The target is an ACT domain-containing protein from Aeromicrobium, possibly just one domain of it.

Target sequence: MNQQVRPRPAEAGPRAYVVTVSVTANDHGADLLTIASVLHRRGVQVVEADLARPVDGCRVFSATIVSDPARAWTVLRTLENRVDVLGADLFEALDTRVRLAS

The binder is an antibody Fv, each chain numbered sequentially.

Starting sequences: VH: QVQLVQSGSELKKPGASVKVSCKASGYSITNRPMNWVRQAPGQGLEWMGWIFAKMNVATYAQGFTGRFVFSLDTSVSTAYLQISSLKAEDTAVYYCARTMPDDDEGDSTGYAMDVWGQGTTVTVSS VL: DIQMTQSPSTLSASVGDRVTITCRASQSINSYLAWYQQKPGKAPKLLIYKASTLQSGVPSRFSGSGSGTEFTLTISSLQPDDFATYYCQQGLNLPLTFGQGTKLEIK

Backbone model:
């Protein structure tokens, strides 16, 4: 059991993340407005976004955001906890990618 | 009631090390970033950085990337600031401060620091 | 880095006065601004977050306004307990940064 936390050191500065969300593509499921609302409420800066065409009743939304790790983590957890979200992933776009599994 | 209680004042000689503790109660110290803020005598507030366990990262402002180390011990709900190779310019009050949770509607609170420790004075002199 | 500049640096006022302190950001911080009060020998105390939201337990004579790059803290009727130094802080980008402070002195 790890009781001492000595996390990776980093210099302050903005970071880029790619958020990928798989959603159900129905009239009352998660849609672009719903996902954009989560991003907006968490205060992240959206650089670009893409919403794939539906395939077999599912859609993939992806966005590149500029954020610190704490806001990025909160975005991921908020999306993962929605009933209409099938899955969400978060990747750091710089030198490393960080996948946070629920 | 959320509370942060810091260790007592320290008098040190140049070249020594110090470890300031910040014990949290009323919340889990892994839930929000824990900030460290420096205030030199007669000066303003300076953000040193923070530690956020959920993303396994300690972030340091420029100027604090060398001799300053943040850590947590979750078993005793305590954050630590360690300063090595102390210099006279390290003389200051050091605060820990919690990053405020998001508001009731889930909107970002903009990383305001809602609960502060009482401060630890570190004095470095010959 | 986002620089925060407060004005005035020192302000003298009498009990009962309306007092305004200004904080400017070097680039837009949306509404992610906090105001703190610090008395000598004490830790800072959060007064206002998100530019205009009053922290629990803070007297209603304190209010905040602004967005983007210009923000104000107003004390509608100054009380003796309000003698302190006031700091603004932006919370949009790391590093988090504070204004240099405004010392409020009672005449």
């Amino acid at each position: 059991m790890n009781q001492q936390v000595r996390p990776r050191p980093a210099e302050a500065g903005p970071r880029a993340y790619v958020v990928t969300v798989s959603v159900t593509a129905n009239d009352h499921g998660a849609d672009l407005l719903t996902i954009a609302s989560v991003l907006h409420r968490r205060g992240v800066q959206v650089v670009e976004a893409d919403l794939a065409r539906p395939v077999d009743g599912c859609r993939v939304f992806s966005a590149t955001i500029v954020s610190d790790p704490a806001r990025a983590w909160t975005v991921l957890r908020t999306l993962e906890n929605r009933v209409d979200v099938l899955g969400a992933d978060l990747f750091e776009a710089l030198d490393t990618r960080v996948r946070l599994a629920s | 009631q959320v509370q942060l209680v810091q260790s007592g004042s320290e008098l040190k000689k140049p070249g020594a090390s110090v470890k300031v503790s910040c014990k949290a109660s009323g919340y889990s110290i892994t839930n929000r970033p824990m900030n460290w803020v420096r205030q030199a005598p007669g000066q303003g507030l300076e953000w040193m950085g923070w530690i956020f366990a959920k993303m396994n990262v300690a972030t340091y402002a420029q100027g604090f990337t060398g001799r300053f180390v943040f850590s947590l011990d979750t078993s005793v709900s305590t954050a630590y600031l360690q300063i090595s190779s102390l210099k006279a310019e390290d003389t200051a009050v050091y605060y820990c401060a919690r990053t405020m949770p998001d508001d009731d509607e889930g909107d970002s609170t903009g990383y305001a620091m809602d609960v502060w420790g009482q401060g630890t004075t570190v004095t470095v002199s010959s | 880095d986002i620089q925060m500049t407060q004005s005035p640096s020192t302000l003298s006022a009498s009990v009962g006065d309306r007092v305004t302190i200004t904080c400017r950001a070097s680039q837009s911080i949306n509404s992610y601004l906090a105001w703190y009060q610090q008395k000598p020998g004490k830790a800072p105390k959060l007064l206002i977050y998100k530019a205009s939201t009053l922290q629990s337990g803070v007297p209603s004579r304190f209010s905040g306004s602004g967005s983007g790059t210009e923000f104000t803290l107003t004390i509608s009727s100054l009380q003796p307990d309000d003698f302190a130094t006031y700091y603004c802080q932006q919370g949009l980008n790391l590093p988090l940064t504070f204004g240099q402070g405004t010392k409020l002195e009672i005449k």

The site spans the target's N-terminal stretch, helical surfaces around R42 and A70, and neighbouring strand and loop residues. All structures and binding changes here are computed, not measured.

## Heavy-chain 50 and 59

Might the heavy-chain W50K + T59K variant be expected to bind more poorly? Yes, far poorer binding is expected. In CDR-H2, W50 rests against target D68 and A70, and T59 against target A12. Trading these for flexible, charged lysines plausibly spoils the fit, but the variant has no reliable pose to check.

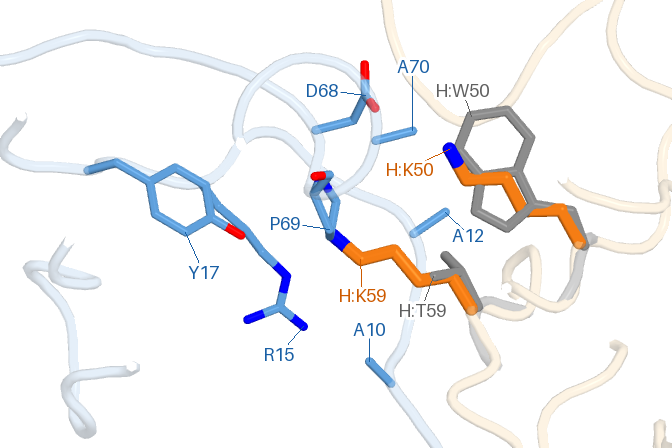
Heavy-chain W50K + T59K laid onto the earlier pose near target A12, D68 and A70, with old side chains gray, new ones orange and target residues blue. Each close-up shows one of several predicted models, with close polar atoms joined by dashes; the text counts only contacts that most of the models share.

## Heavy-chain 54 and 107

Is heavy-chain K54P + D107K a predicted upgrade or downgrade? A large downgrade. K54 lies against target W73, and D107 in CDR-H3 forms a salt bridge with target R41. The swaps constrain a backbone and reverse a charge, but without a trustworthy pose neither can be blamed.

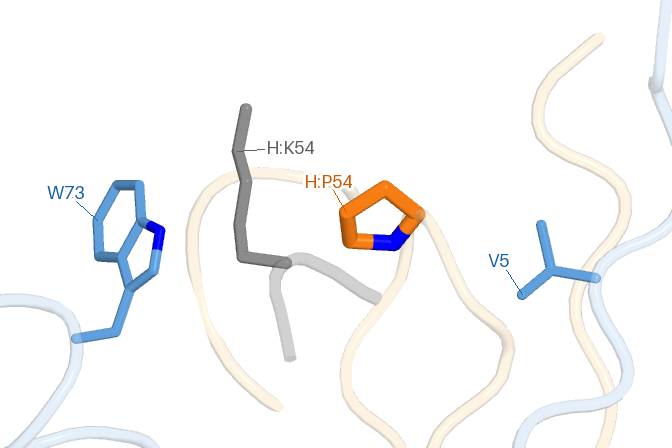
Heavy-chain K54P laid onto the earlier pose, beside target V5 and W73.

## Heavy-chain 58, light-chain 91

Is heavy-chain A58E + light-chain G91P likely to harm binding? Yes, harm is predicted. A58 touches target P7 and pairs backbones with target R8 and A10. G91, in CDR-L3, hydrogen-bonds to target R71 through its backbone. Glutamate's bulk or proline's rigidity could disturb these contacts, though the new pose is too uncertain to say.

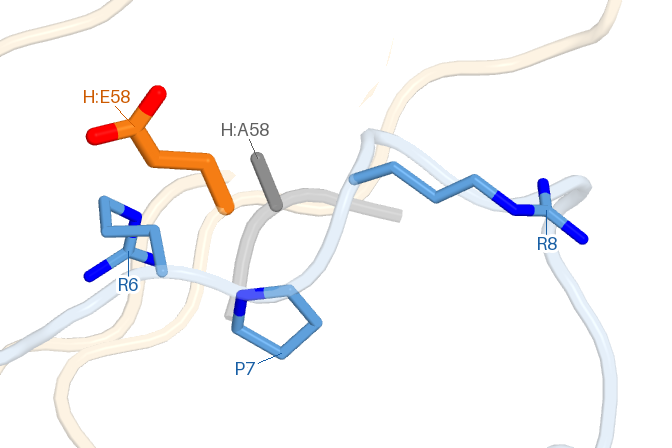
Heavy-chain A58E beside target R6, P7 and R8.

## Heavy-chain 55 and 56

Is heavy-chain M55Q + N56G likely to gain or lose affinity? It is predicted to lose a great deal. M55 nestles among target Y17, P69, W73, L90 and L100, while N56 meets target P7 and bonds to the backbone of target R8. No dependable pose emerges, but polar glutamine seems ill suited to that hydrophobic pocket, and glycine may loosen the loop.

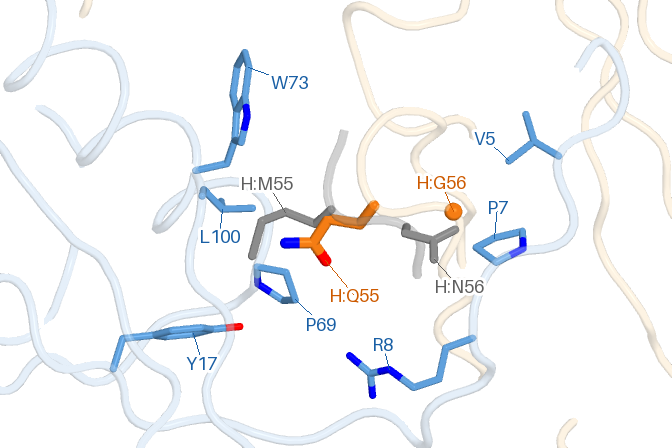
Heavy-chain M55Q + N56G laid onto the earlier pose, near target P7, R8, Y17, P69 and W73.

## Heavy-chain 57 and 109

Is heavy-chain V57T + T109D worth making? Probably, as a gain in binding is predicted. T57, similar in shape to valine, keeps the contact with target P69, and position 109 has no steady partner before or after. Heavy-chain D73 gains a hydrogen bond to target Q4, but bonds to target R8 and R71 disappear, so the contacts leave the gain unexplained. This variant becomes the incumbent, the design that subsequent swaps build on.

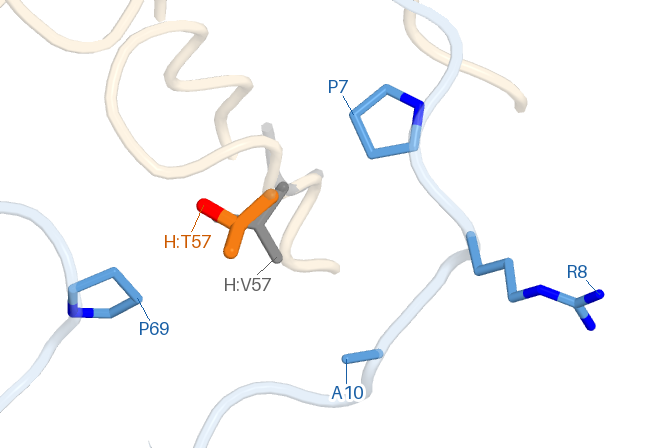
Heavy-chain V57T among target P7, R8, A10 and P69.

## Heavy-chain 56 and 58, light-chain 94

Would heavy-chain N56Q + A58G + light-chain L94A make the modelled complex more or less stable? Less stable. Q56, like the asparagine, only grazes the target. G58 keeps the backbone bond to target A10 but loses contact with target P7, and A94 merely brushes target D68, where leucine sat firmly. The smaller side chains probably leave gaps.

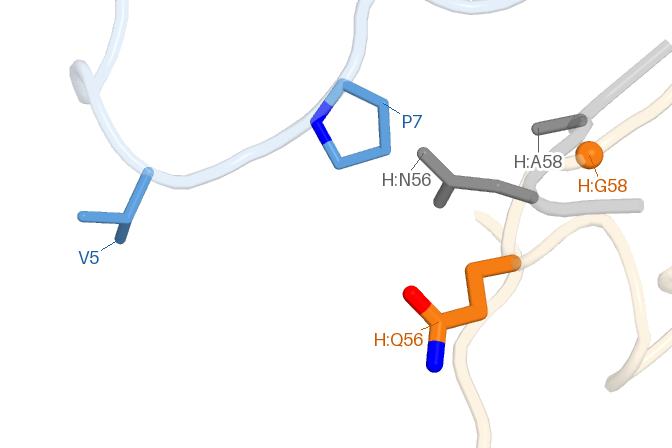
Heavy-chain N56Q + A58G beside target V5 and P7.

## Heavy-chain 54 and 56, light-chain 32

Should heavy-chain K54P + N56D + light-chain Y32F be expected to bind more poorly? No, it is predicted to bind better. P54 retains the contact with target W73, D56 settles against target P7, and F32 in CDR-L1 engages target G43 and R71, where tyrosine had no steady hold.

Heavy-chain D109 now forms a salt bridge with target R42 and a backbone hydrogen bond to target R71. These gains may outweigh the contacts that heavy-chain T57 and A58 lose, though no single swap can take the credit. All three enter the incumbent.

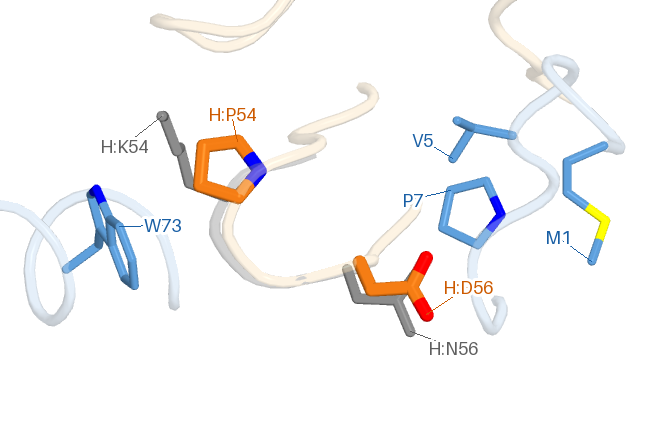
Heavy-chain K54P + N56D near target V5, P7 and W73.

## Heavy-chain 56, 107 and 109

Is heavy-chain D56N + D107K + D109S an upgrade or a downgrade? A large downgrade is predicted. N56 stays against target P7 and adds a backbone bond to target R8, while K107 skims target R41, which D107 no longer held. S109 loses the hold on target R42 and R71, and light-chain F32 lets go too. Removing the acid that paired with an arginine is a plausible cause.

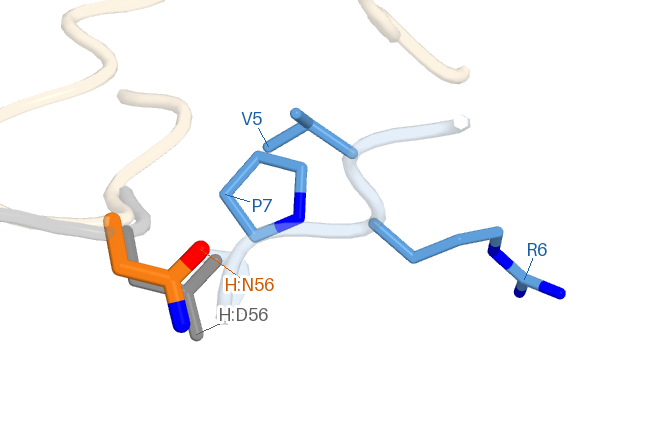
Heavy-chain D56N beside target V5, R6 and P7.

## Heavy-chain 55 and 111

Is heavy-chain M55I + Y111P likely to be harmful? Yes, binding is predicted to fall sharply. Shorter, branched I55 still meets target P69 and W73, and adds A70, but no longer reaches target Y17 or L90. In CDR-H3, Y111 covered target D68, A70 and R71, hydrogen-bonding to D68 and R71; proline scarcely reaches R71. Heavy-chain D109 also disengages, so the losses span both loops.

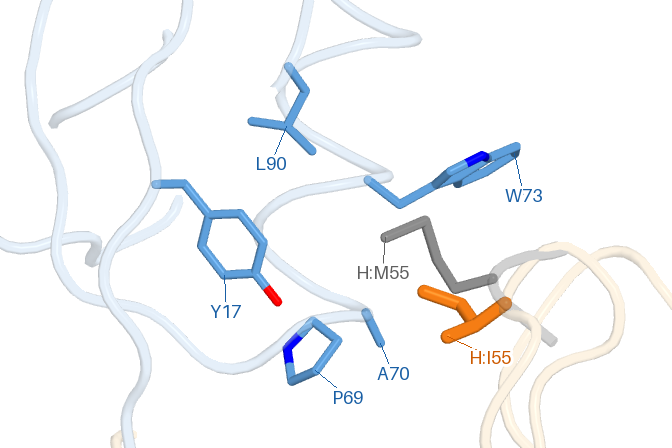
Heavy-chain M55I among target Y17, P69, A70, W73 and L90.

## Heavy-chain 51, light-chain 91

Should heavy-chain I51G + light-chain G91A gain or lose affinity? A loss is predicted. Glycine gives up isoleucine's hydrophobic contact with target P7, and A91 loses the backbone bond to target R71. Heavy-chain D109 releases target R42 and R71 as well, and a few new contacts elsewhere apparently fail to compensate.

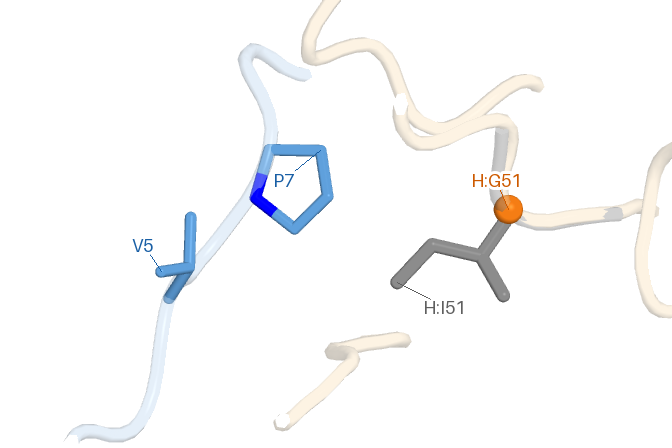
Heavy-chain I51G beside target V5 and P7.

## Heavy-chain 53 and 107

Is heavy-chain A53L + D107K worth a try? Probably, since stronger binding is predicted. Leucine reaches hydrophobic target V5, which the incumbent's alanine does not steadily touch, and heavy-chain T57 regains target P69. Position 107 has no steady contact either way, so the added hydrophobic contact is the likelier explanation.

Both swaps join the incumbent. It now carries heavy-chain K54P and D107K, the pair that fared badly in the starting design, so their effect seems to depend on context.

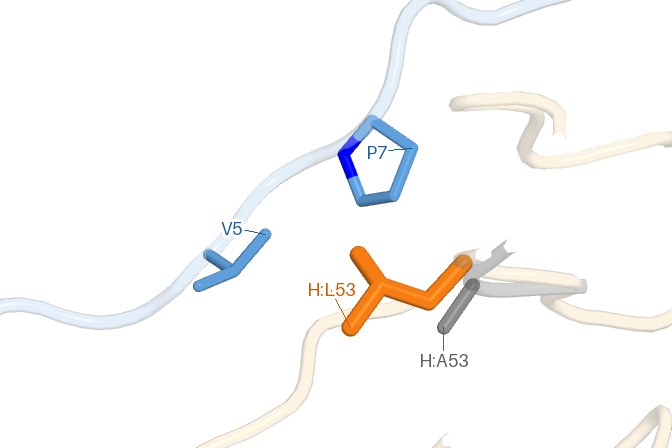
Heavy-chain A53L beside target V5 and P7.

## Heavy-chain 59, light-chain 92

Would heavy-chain T59L + light-chain L92F leave the complex more or less stable? About equally stable, by prediction. L59 adds target A10 and P69 to threonine's contact with target A12. However, F92 loses leucine's backbone bond to target R71, and heavy-chain D56 loses one to target R8. Gains and losses may cancel, and the incumbent stays.

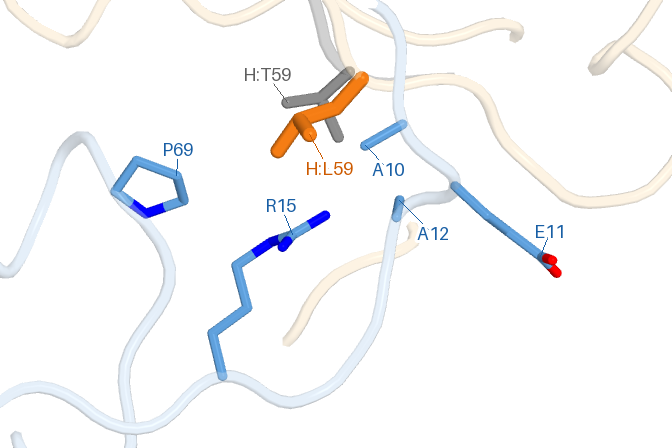
Heavy-chain T59L among target A10, A12 and P69.

## Heavy-chain 100 and 109

Might heavy-chain M100I + D109T bind more poorly? Yes, much weaker binding is expected. Position 100 in CDR-H3 has no steady target contact with either residue. Neutral T109 loses the salt bridge to target R42 and the bond to target R71, and light-chain F32 disengages. The echo of the D109S variant suggests that the acid matters, though neither swap was tested alone.

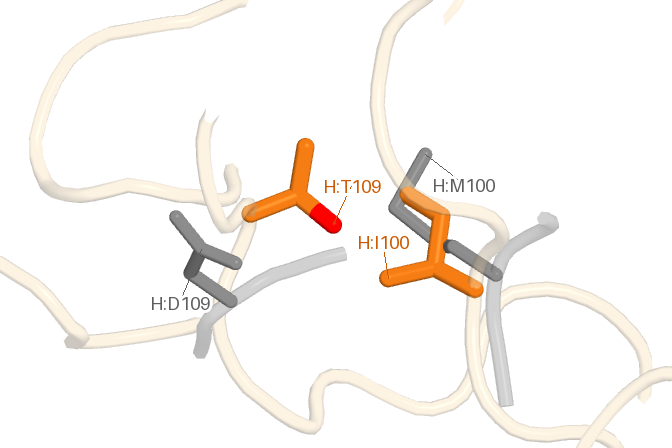
Heavy-chain M100I + D109T, with the old binder laid onto the new pose and no target residue near enough to draw.

## Heavy-chain 51 and 59, light-chain 91

Is heavy-chain I51W + T59I + light-chain G91R an upgrade or a downgrade? The prediction is a large downgrade. W51 keeps target P7, and I59 adds target P69 to target A12. R91 retains its backbone bond but puts positive charge beside target R71, while heavy-chain D56, T57 and D109 each lose a contact. Repulsion and crowding may both contribute.

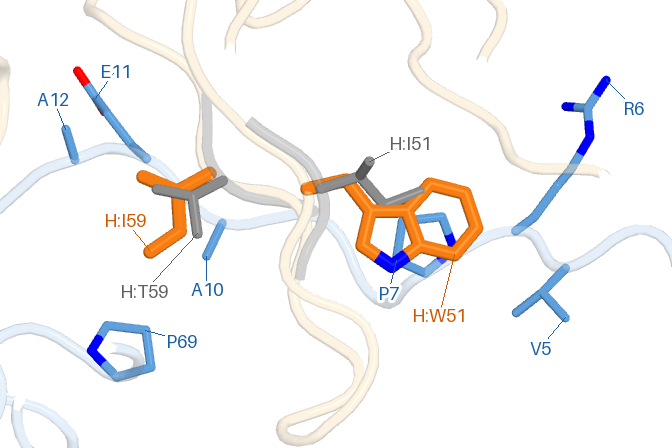
Heavy-chain I51W + T59I near target P7, A12 and P69.

## Heavy-chain 53, 55 and 111

Is heavy-chain L53W + M55W + Y111F likely to hurt binding? Yes, a steep fall is predicted. W53 still touches target V5. W55 adds a hydrogen bond to the backbone of target P69 but loses target V98 and L100. F111 keeps the ring contacts yet, lacking the hydroxyl, loses the hydrogen bonds to target D68 and R71. Neighbouring CDR-H2 contacts also vanish, suggesting that the tryptophans crowd the loop.

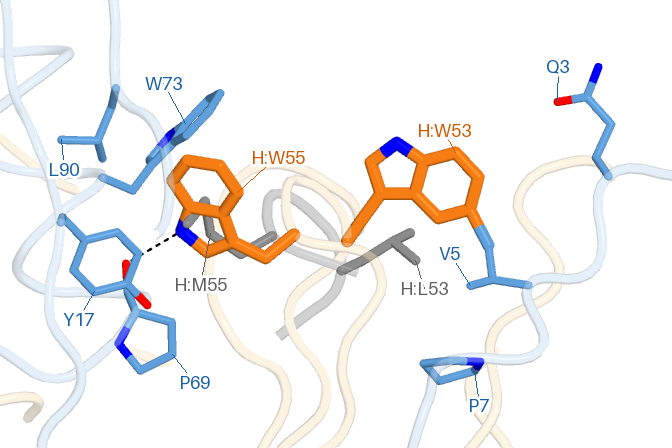
Heavy-chain L53W + M55W near target V5, Y17, P69, W73 and L90.

## What this target wants

The best design is the incumbent, carrying heavy-chain A53L + K54P + N56D + V57T + D107K + T109D and light-chain Y32F. It is predicted to bind far better than the start, with moderate confidence in its interface.

Final sequences: VH: QVQLVQSGSELKKPGASVKVSCKASGYSITNRPMNWVRQAPGQGLEWMGWIFLPMDTATYAQGFTGRFVFSLDTSVSTAYLQISSLKAEDTAVYYCARTMPDDDEGKSDGYAMDVWGQGTTVTVSS VL: DIQMTQSPSTLSASVGDRVTITCRASQSINSFLAWYQQKPGKAPKLLIYKASTLQSGVPSRFSGSGSGTEFTLTISSLQPDDFATYYCQQGLNLPLTFGQGTKLEIK

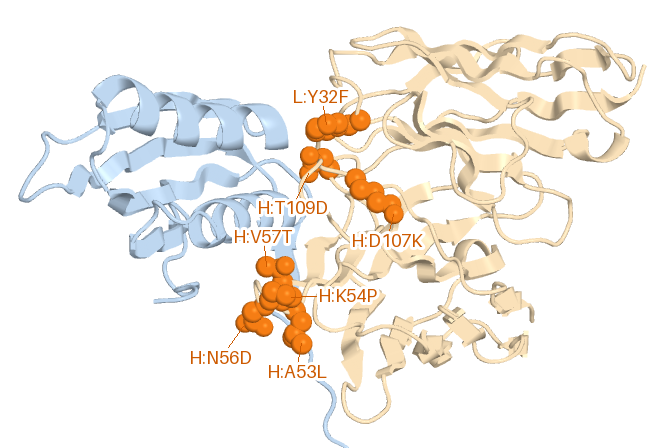
The final complex, with the target pale blue, the binder pale orange and the changed side chains as orange spheres.

Because swaps came in groups, preferences at single positions are inferences. The predictions favor a flexible hydrophobic side chain, methionine, at heavy-chain 55 in the pocket around target Y17, P69, W73 and L90. They favor aliphatic residues at heavy-chain 51 and 53 against target P7 and V5, and aromatic heavy-chain W50 and F52 over target A70. Backbone pairing from heavy-chain 56, 58, 60 and 72 holds the target's N-terminal stretch.

Around target R42, D68 and R71, they favor an acid at heavy-chain 109, a hydrogen-bonding tyrosine at heavy-chain 111, phenylalanine at light-chain 32, glycine at light-chain 91 and leucine at light-chain 94. They argue against polar, branched or bulky replacements for heavy-chain M55, neutralizing heavy-chain D109, shrinking side chains that touch target P7, and placing positive charge beside target R71.